# Side-chain substitutions in a minibinder against glycine cleavage system H protein 2

The starting design was a helical minibinder of 83 residues, modelled against glycine cleavage system H protein 2 from Aquifex aeolicus. All structures and outcomes described here were computed, with each effect inferred by comparing predicted interfaces, and none was measured.

Target sequence: MAEKVEEYRGCVIPKDLYYDIENQVWFKVNEDGTVTVGVTDIGQARAGKIINIRIKPPGKYVKKGKPVASLESGKWAGPVPADIEGEVVERNEKLFDKPDLINEDPYGEGWIAKLKPANLERDLQDLVTGEEAVQKLKEYIEREDVNCGEERAQISKKFYK

Starting binder sequence: PSPLTWGEMQVVARQIIDRIIDENVDFYRRGGAASLEAFLELLDAKLKVRVHIAFPEEEDEDLDALVEEMKPVIRERARARVQ

Computed backbone of the complex, before any changes:
Amino acid sequence: MAEKVEEYRGCVIPKDLYYDIENQVWFKVNEDGTVTVGVTDIGQARAGKIINIRIKPPGKYVKKGKPVASLESGKWAGPVPADIEGEVVERNEKLFDKPDLINEDPYGEGWIAKLKPANLERDLQDLVTGEEAVQKLKEYIEREDVNCGEERAQISKKFYK
Amino acid sequence: PSPLTWGEMQVVARQIIDRIIDENVDFYRRGGAASLEAFLELLDAKLKVRVHIAFPEEEDEDLDALVEEMKPVIRERARARVQ
């Protein structure tokens, strides 16, 4: 009851985040009105071990749809889009030395950037959350044949709060 | 200190290209990519990420132009290496 997450094929899906389903990016609206951005458990499972990352620096304004970060793994490289337009106010500098924190703790220590939104309510309208997000993410897992592994899910659920 | 010239950036980009190819040939040969074209698209994407990391003080537009110029180079060298 205390956990606010769903698990499907070992993939952990928090119910209180906003999601870009197709790009597998999550957004957390913080109490101070900023938004934290990261890659989902599903996204990290598909990408494999992250080996390099570029994150836009604090002070940089990022237009909606443009990359706030770019990632490289052994089998993939590509953008993390800023579905919430705004100014970068913080980035996770631990990822420069240990980018696979994205794989190990995608919703916690694997966070990527924090944005100050230009228009939060407008941009949230294009994202999904709650039970709708859970349903769409399960459909994505099935369509893309993703498996995140049972043991990792136990660890992720334990640290997500 | 003087900013890097385009020529100096091209030299570094070619070193990045050779390193990317060296690191990924075995992935291709083990059947990690669906096709040669899929492999070359992956290398293009890796080149973009690494060029942007290597020159943090350069503008994204200039780095994107350098990447586009260098895509034929990484693709041609990769093809030669995996034949």

The binder laid its second helix across a surface of strands and loops. At one end of this contact, binder Leu42 rested on target Lys75 and Trp76, and binder Ala45 on target Ala77, while Phe27 reached target Lys75 from the first helix. In the middle, binder Lys46 and Arg50 both paired with target Glu72, and binder Val49 lay against target Leu71. Further along, binder His52 and Ile53 met target Arg54, and Asp60, in the third helix, formed salt bridges with target Arg54 and Lys56.

Every substitution below was made in the binder. Each variant was built from, and compared with, the working design, meaning the best obtained up to that point.

## Trial 1. Leu42Tyr + Arg50Ser + Ile53Leu

All three positions lay in the second helix. Leu42 had touched target Lys75 and Trp76, Arg50 had formed a salt bridge with target Glu72, and Ile53 had rested on target Asn52 and Arg54. Predicted affinity fell sharply, and the starting design was retained.

The variant could not be placed reliably on the target. Serine cannot replace a salt bridge, and tyrosine needs more room than leucine, but the damage could not be assigned to any one substitution.

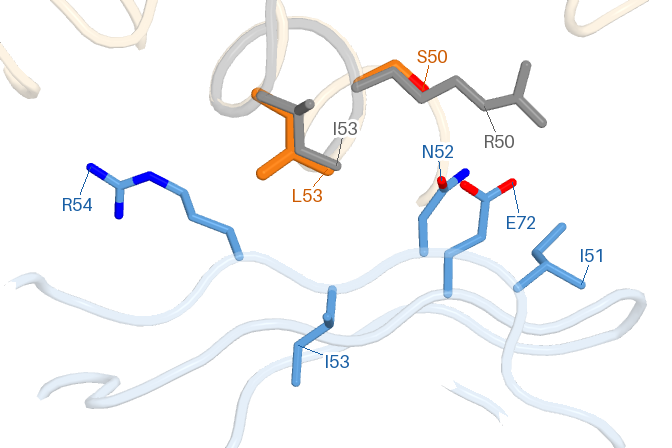
Ile53Leu and Arg50Ser are overlaid on the earlier pose near target Asn52, Arg54 and Glu72, with old side chains gray, new ones orange and target residues blue. The close-ups each come from a single predicted structure, whose polar contacts are dashed; the text goes by what most predictions agree on, which may be fewer bonds.

## Trial 2. Lys46Ile + His52Asp

Lys46 had lain against target Glu72, paired with its charge and hydrogen-bonded to the backbone of target Ser73 and Gly74. His52 had rested on target Arg54. The variant ranked far lower and was set aside.

Ile46 still touched Glu72 but, lacking an amino group, made none of the polar bonds. Asp52 exchanged the Arg54 contact for a hydrogen bond to target Ser70, and binder Phe27 lost its hold on target Lys75. The missing lysine bonds were a plausible cause, although not an isolated one.

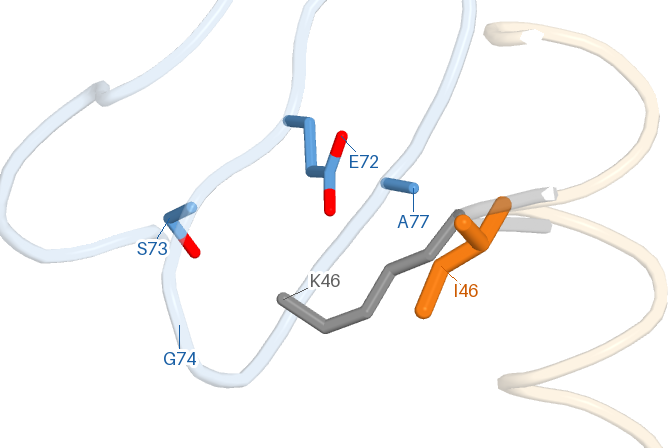
Lys46Ile is shown beside target Glu72, Ser73, Gly74 and Ala77.

## Trial 3. Ile53Thr

This substitution shortened the side chain that had covered target Asn52 and Arg54. It was predicted to diminish binding and was not kept.

Thr53 only grazed Arg54, and its hydroxyl found no partner on the target. Threonine is branched like isoleucine but smaller, so the loss suggested that this position needed enough length to reach the target strand.

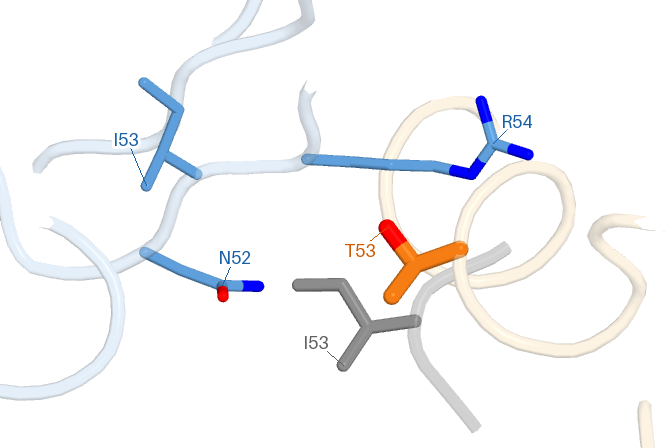
Ile53Thr is shown opposite target Asn52, Ile53 and Arg54.

## Trial 4. Phe27Tyr + Lys46Arg + His52Ala

Phe27 had leaned on target Lys75, Lys46 had bonded to target Glu72 and the adjoining backbone, and His52 had touched target Arg54. Predicted binding was reduced, so the working design stood.

Arg46 preserved the salt bridge and backbone hydrogen bonds, though it no longer lay closely against Glu72. Tyr27 and Ala52 made only marginal contacts, and a new one between binder Val49 and target Ala77 did not compensate. Looser packing at all three sites may have added up to the loss.

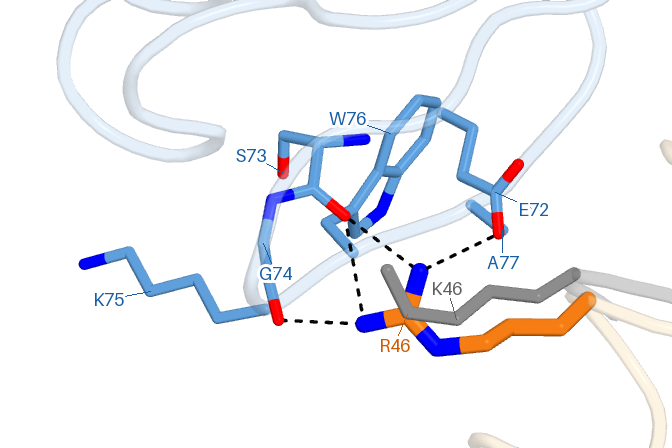
Lys46Arg is shown with the target segment from Glu72 to Ala77.

## Trial 5. Lys46Gln + His52Trp

Glutamine replaced the lysine paired with target Glu72, and tryptophan the histidine lying on target Arg54. Together they were expected to reduce affinity severely, and neither was carried forward.

No dependable binding arrangement emerged. Glutamine can donate hydrogen bonds but has no charge to offer Glu72, while the large indole may have been hard to fit beside Arg54. Either could have been responsible.

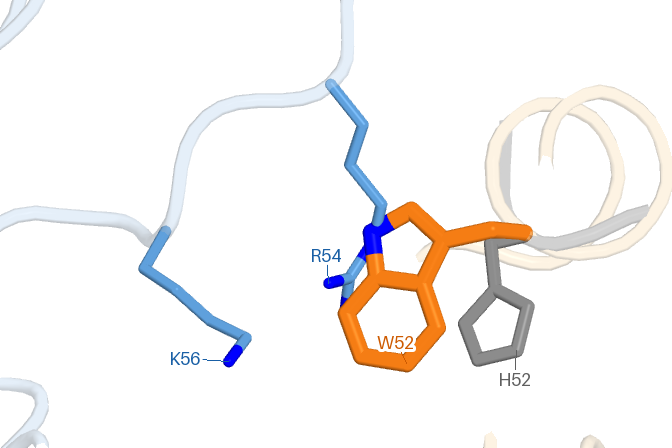
His52Trp is superimposed on the earlier pose near target Arg54 and Lys56.

## Trial 6. Ala45Leu

The methyl group of Ala45, in the second helix, had sat against target Ala77. With leucine in its place the design ranked lower, and alanine was retained.

Leu45 touched the same residue and gained no other partner. An alanine pair allows two backbones to approach closely, so the added bulk was probably awkward to accommodate, although the contacts themselves did not explain the decline.

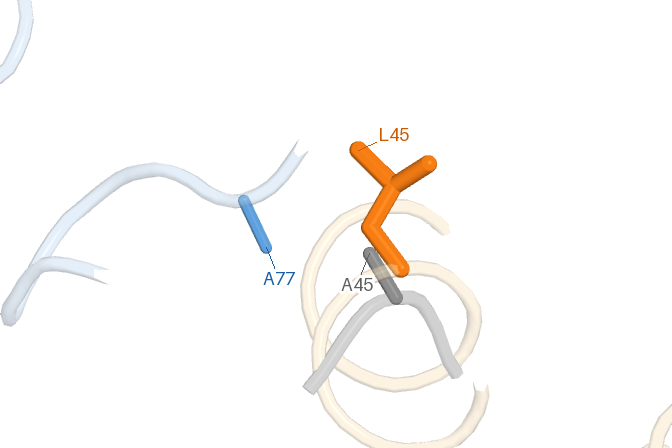
Ala45Leu is shown facing target Ala77.

## Trial 7. Leu42Thr + Arg50Lys + Ile53His

These substitutions altered the leucine on target Lys75 and Trp76, the arginine paired with target Glu72, and the isoleucine on target Asn52 and Arg54. Predicted affinity fell steeply, leaving the working design as it was.

The position of the binder became uncertain. Lysine conserved the charge at position 50, so charge there was not sufficient to rescue this combination. Its shorter reach, the smaller nonpolar surface of Thr42 or the ring of His53 might each have contributed.

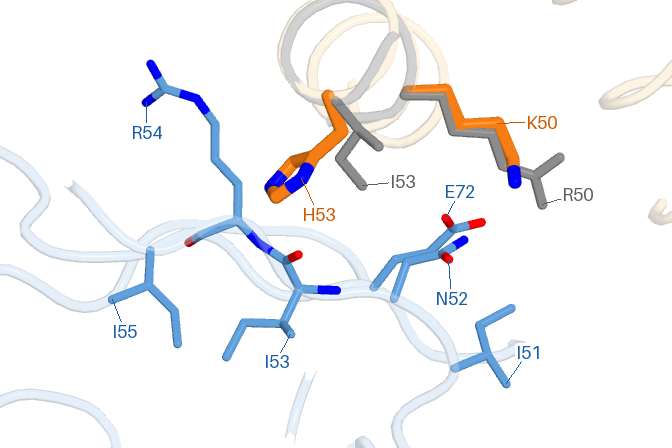
Ile53His and Arg50Lys are laid onto the earlier pose beside target Ile51 to Ile55 and Glu72.

## Trial 8. Gln10Glu + Pro56Glu

Neither Gln10, in the first helix, nor Pro56, in the loop after the second, had made a steady contact with the target. Predicted binding was improved, and this variant became the working design.

Glu56 formed a salt bridge with target Arg91, whereas Glu10 remained out of contact. The new ion pair, which extended the interface without displacing an existing contact, was the likeliest explanation. Removing proline may also have freed the loop, and a contribution from Glu10 could not be excluded.

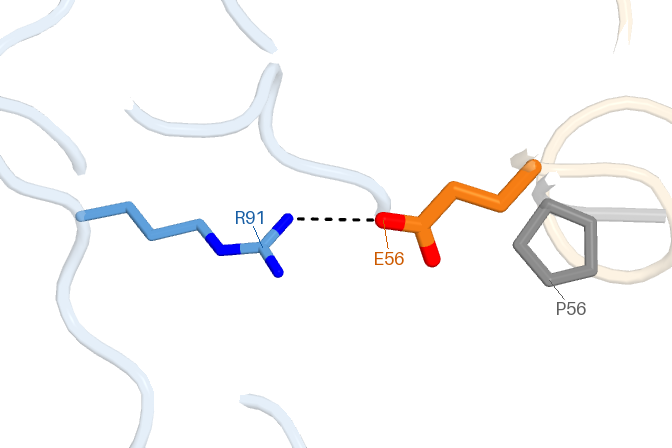
Pro56Glu is shown with target Arg91.

## Trial 9. Ala45Ile

The alanine facing target Ala77 was here exchanged for a side chain that branches next to the backbone. The substitution was predicted to diminish binding greatly and was rejected.

Ile45 still touched Ala77, but other contacts changed. Binder Phe27 gained target Gly74, binder Glu23 came close to the like charge of target Glu72, and binder Asp60 lost its salt bridge with target Arg54. Together with the leucine result, this suggested that bulk at position 45 disturbed the seating of the helix.

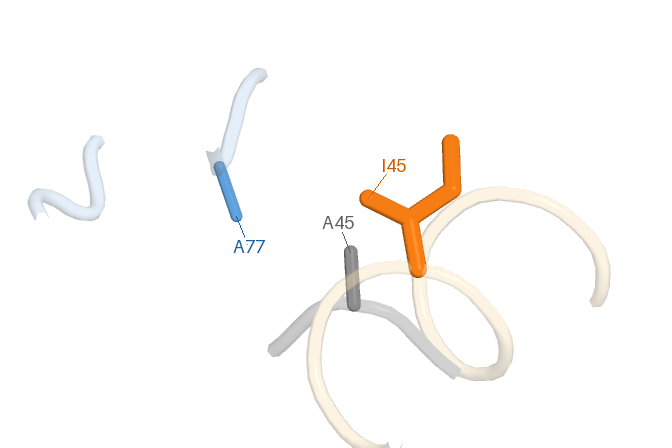
Ala45Ile is shown against target Ala77.

## Trial 10. Leu42Lys + Val49Ala + Arg50Lys

In the working design, Leu42 lay on target Lys75 and Trp76, Val49 on target Ser70 and Leu71, and Arg50 paired with target Glu72. The variant ranked much lower and went no further.

Its placement on the target was too uncertain for contacts to be assigned. Lys42 would have brought a positive charge near target Lys75, and Ala49 would have removed nonpolar surface from the middle of the interface. Both were reasonable suspects, as was the shorter side chain at position 50.

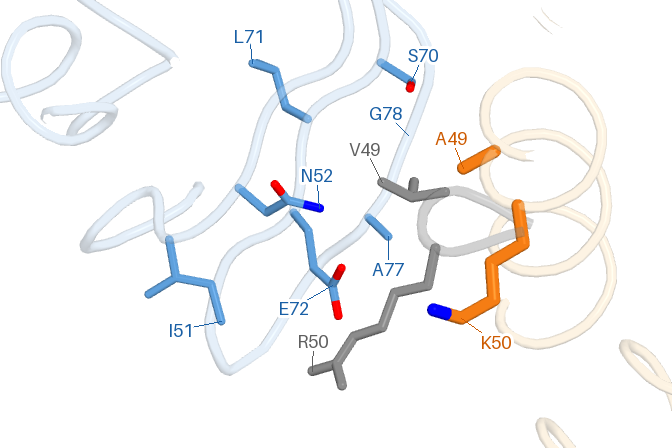
Val49Ala and Arg50Lys are shown near target Asn52, Ser70, Leu71 and Glu72.

## Trial 11. Phe27Ala + His52Phe

Phe27 had rested on target Lys75, and His52 now both touched target Arg54 and hydrogen-bonded to it. Predicted affinity fell, and both original residues were kept.

Ala27 no longer reached the target. Phe52 stayed against Arg54, but its ring had no polar atom with which to continue the hydrogen bond. Each substitution thus removed an interaction, and their shares of the loss could not be separated.

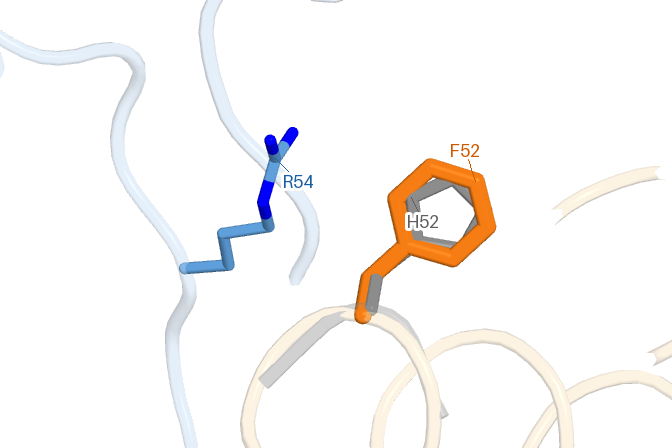
His52Phe is shown beside target Arg54.

## Trial 12. Phe27Tyr + Leu42Ile + Glu56Asn

Phe27 and Leu42 had shared target Lys75, Leu42 had also touched target Trp76, and Glu56 had paired with target Arg91. The combination was expected to reduce affinity and was not adopted.

The binder shifted on the target. Tyr27 moved to Gly74, Ile42 kept only Lys75, and Asn56 gave up Arg91 for a hydrogen bond to target Lys56 and contact with target Lys60. Binder Lys46 and Val49 displaced Ala45 as the partners of target Ala77, Lys46 lost its salt bridge, and His52 no longer rested on target Arg54. Binder Glu23 again approached target Glu72. Chemically modest changes had apparently been enough, in combination, to unsettle the central contacts.

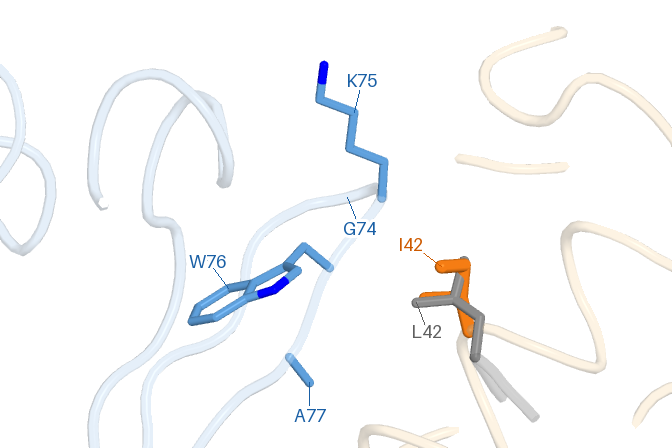
Leu42Ile is shown with target Gly74, Lys75, Trp76 and Ala77.

## Trial 13. Lys46Phe + Glu56Ile + Glu59Ala

Lys46 and Glu56 had formed salt bridges with target Glu72 and Arg91, respectively, while Glu59, in the same loop as Glu56, had just brushed target Lys60. Predicted binding was drastically reduced, and the working design was unaltered.

No credible pose was obtained. Nonpolar side chains could sustain neither salt bridge, so the binder had probably lost attachments at both the center and the edge of the site.

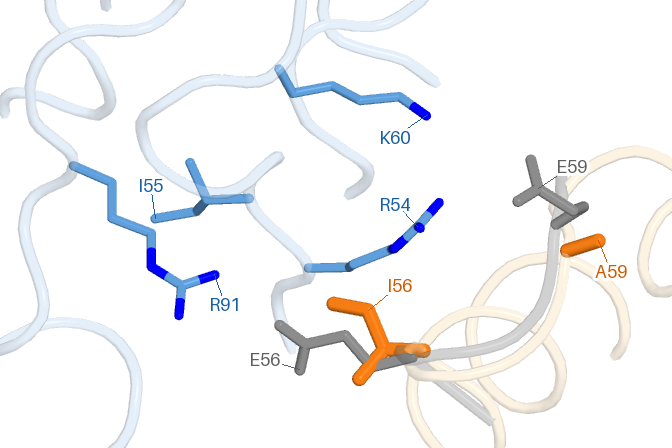
Glu56Ile and Glu59Ala are overlaid on the earlier pose near target Arg54, Ile55, Lys60 and Arg91.

## Trial 14. Phe27Val + Arg50Leu

Aliphatic residues replaced the ring on target Lys75 and the arginine paired with target Glu72. This variant ranked far below the working design and was discarded.

Val27 made no steady contact, and Leu50 only skimmed target Asn52 and Glu72, although binder Val49 gained target Ala77. Removing the Phe27 ring had accompanied a smaller loss in trial 11, which pointed to the missing Arg50 salt bridge as a major factor without proving it.

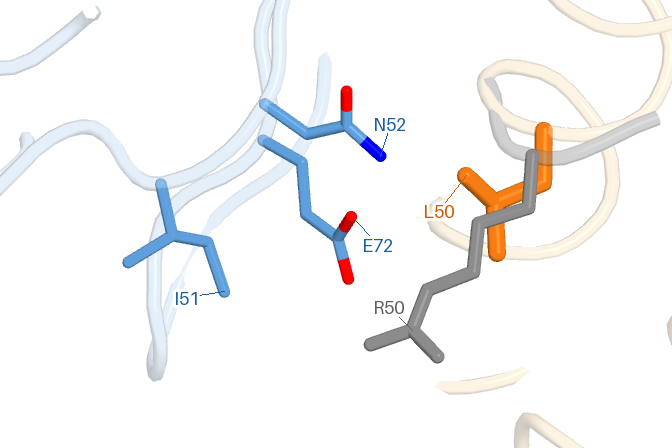
Arg50Leu is shown near target Ile51, Asn52 and Glu72.

## Trial 15. Ile53Lys

Binder Ile53 had been lying across target Asn52, Ile53 and Arg54. Its replacement by lysine was predicted to boost binding, and the variant became the working design.

Lys53 remained against target Ile53 and Arg54, and added hydrogen bonds to target Asn52 and the backbone of target Ile53. Its long aliphatic stem appeared to supply the reach that threonine had lacked, while its amino group engaged polar atoms that isoleucine could not. The gain came despite the neighboring charge of Arg54 and a close approach of binder Glu23 to target Glu72.

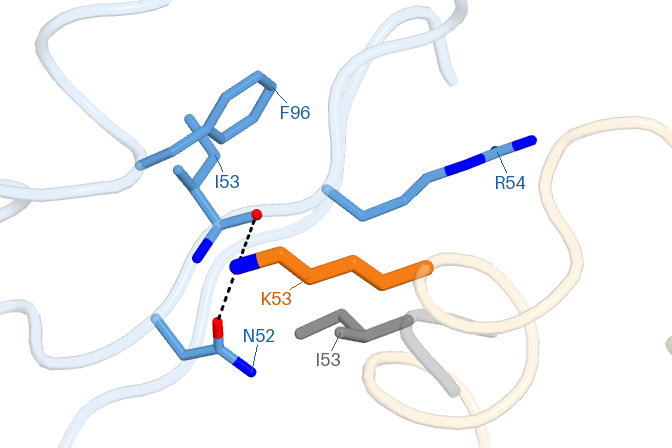
Ile53Lys is shown with target Asn52, Ile53, Arg54 and Phe96.

## Trial 16. Pro1Met + His52Gln + Ala65Glu

Pro1, at the amino terminus, and Ala65, in the third helix, had no steady target contacts, whereas His52 rested on target Arg54. Predicted affinity rose, and all three substitutions entered the working design.

Gln52 kept that packing and hydrogen-bonded to both Arg54 and target Ser70, as suits a flexible amide that can donate and accept. Binder Glu59 gained a salt bridge with target Lys60, binder Lys46 and Val49 regained contacts with target Gly74 and Leu71, and binder Lys53 no longer packed against target Ile53. Since Met1 and Glu65 stayed out of contact, Gln52 was the most probable source of the gain, although it was not tested alone.

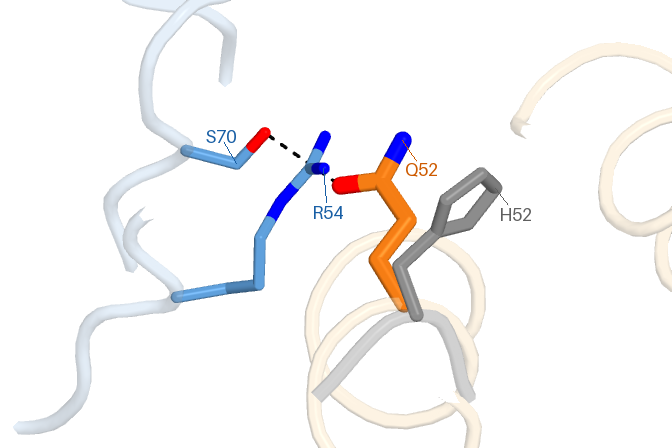
His52Gln is shown with target Arg54 and Ser70.

## Trial 17. Leu42Gln + Arg50Asn + Gln52Glu

Leu42 had covered target Lys75 and Trp76, Arg50 had paired with target Glu72, and Gln52 had linked target Arg54 and Ser70. The substitutions were expected to reduce affinity markedly, and none was retained.

The variant found no well-defined position. Gln42 offered a polar group where a nonpolar one had fitted, and Asn50 lacked both length and charge. Glu52 might in principle have paired with Arg54, but its own effect could not be judged in this company.

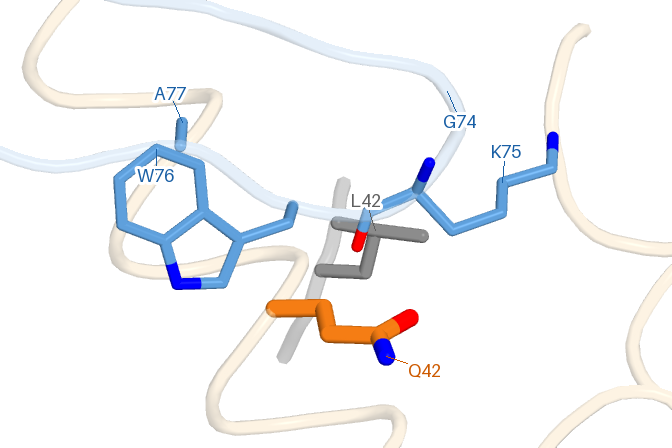
Leu42Gln is shown beside target Gly74, Lys75, Trp76 and Ala77.

## Trial 18. Lys46Met

Lys46 still lay against target Glu72, formed a salt bridge with it and bonded to the backbone of target Ser73 and Gly74. With methionine as the sole change, predicted affinity fell heavily, and lysine was kept.

The binder could no longer be positioned with confidence. Methionine resembles lysine in length and flexibility but lacks the charged amino group, so this was the clearest evidence that the polar bonds mattered. It agreed with the large losses in every other variant that had removed this charge.

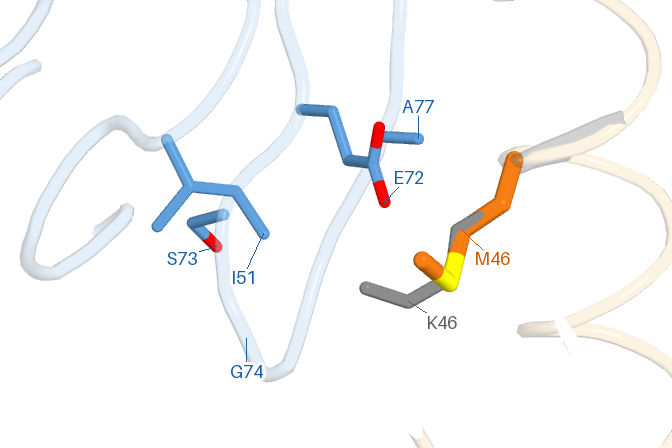
Lys46Met is superimposed on the earlier pose near target Glu72, Ser73, Gly74 and Ala77.

## The final design

The best design was that of trial 16, carrying Pro1Met + Gln10Glu + His52Gln + Ile53Lys + Pro56Glu + Ala65Glu. It ranked far higher than the starting design, and its interface was predicted with confidence.

Final binder sequence: MSPLTWGEMEVVARQIIDRIIDENVDFYRRGGAASLEAFLELLDAKLKVRVQKAFEEEEDEDLDELVEEMKPVIRERARARVQ

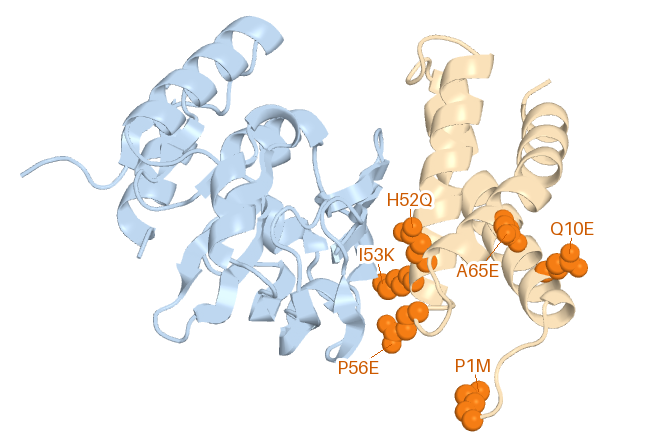
The final complex is shown with the target pale blue, the binder pale orange and the side chains that differ from the start as orange spheres.

## What the target asked of a binder

The predictions favored a helix anchored by positive charge at target Glu72. Binder Lys46 had the strongest support, since its amino group served both that carboxylate and the backbone of target Ser73 and Gly74. Arg50 supplied a second salt bridge, and every variant lacking it ranked far lower, though always with other substitutions present.

Around this anchor, the favored binder had a small residue at position 45, facing target Ala77, and nonpolar side chains at Phe27, Leu42 and Val49, against target Lys75, Trp76, Ser70 and Leu71. The evidence for those three came only from combined substitutions. Near target Asn52 and Arg54, the predictions preferred long side chains with polar tips, namely Lys53 and probably Gln52, which could pack and hydrogen-bond at once. At the edge, acidic binder residues met the target's basic ones, with Glu56 paired to Arg91, Glu59 to Lys60, and Asp60 to Arg54 and Lys56.

The changes to avoid, on these predictions, were removing either positive charge beside target Glu72, enlarging binder Ala45 and shortening the side chain at binder position 53.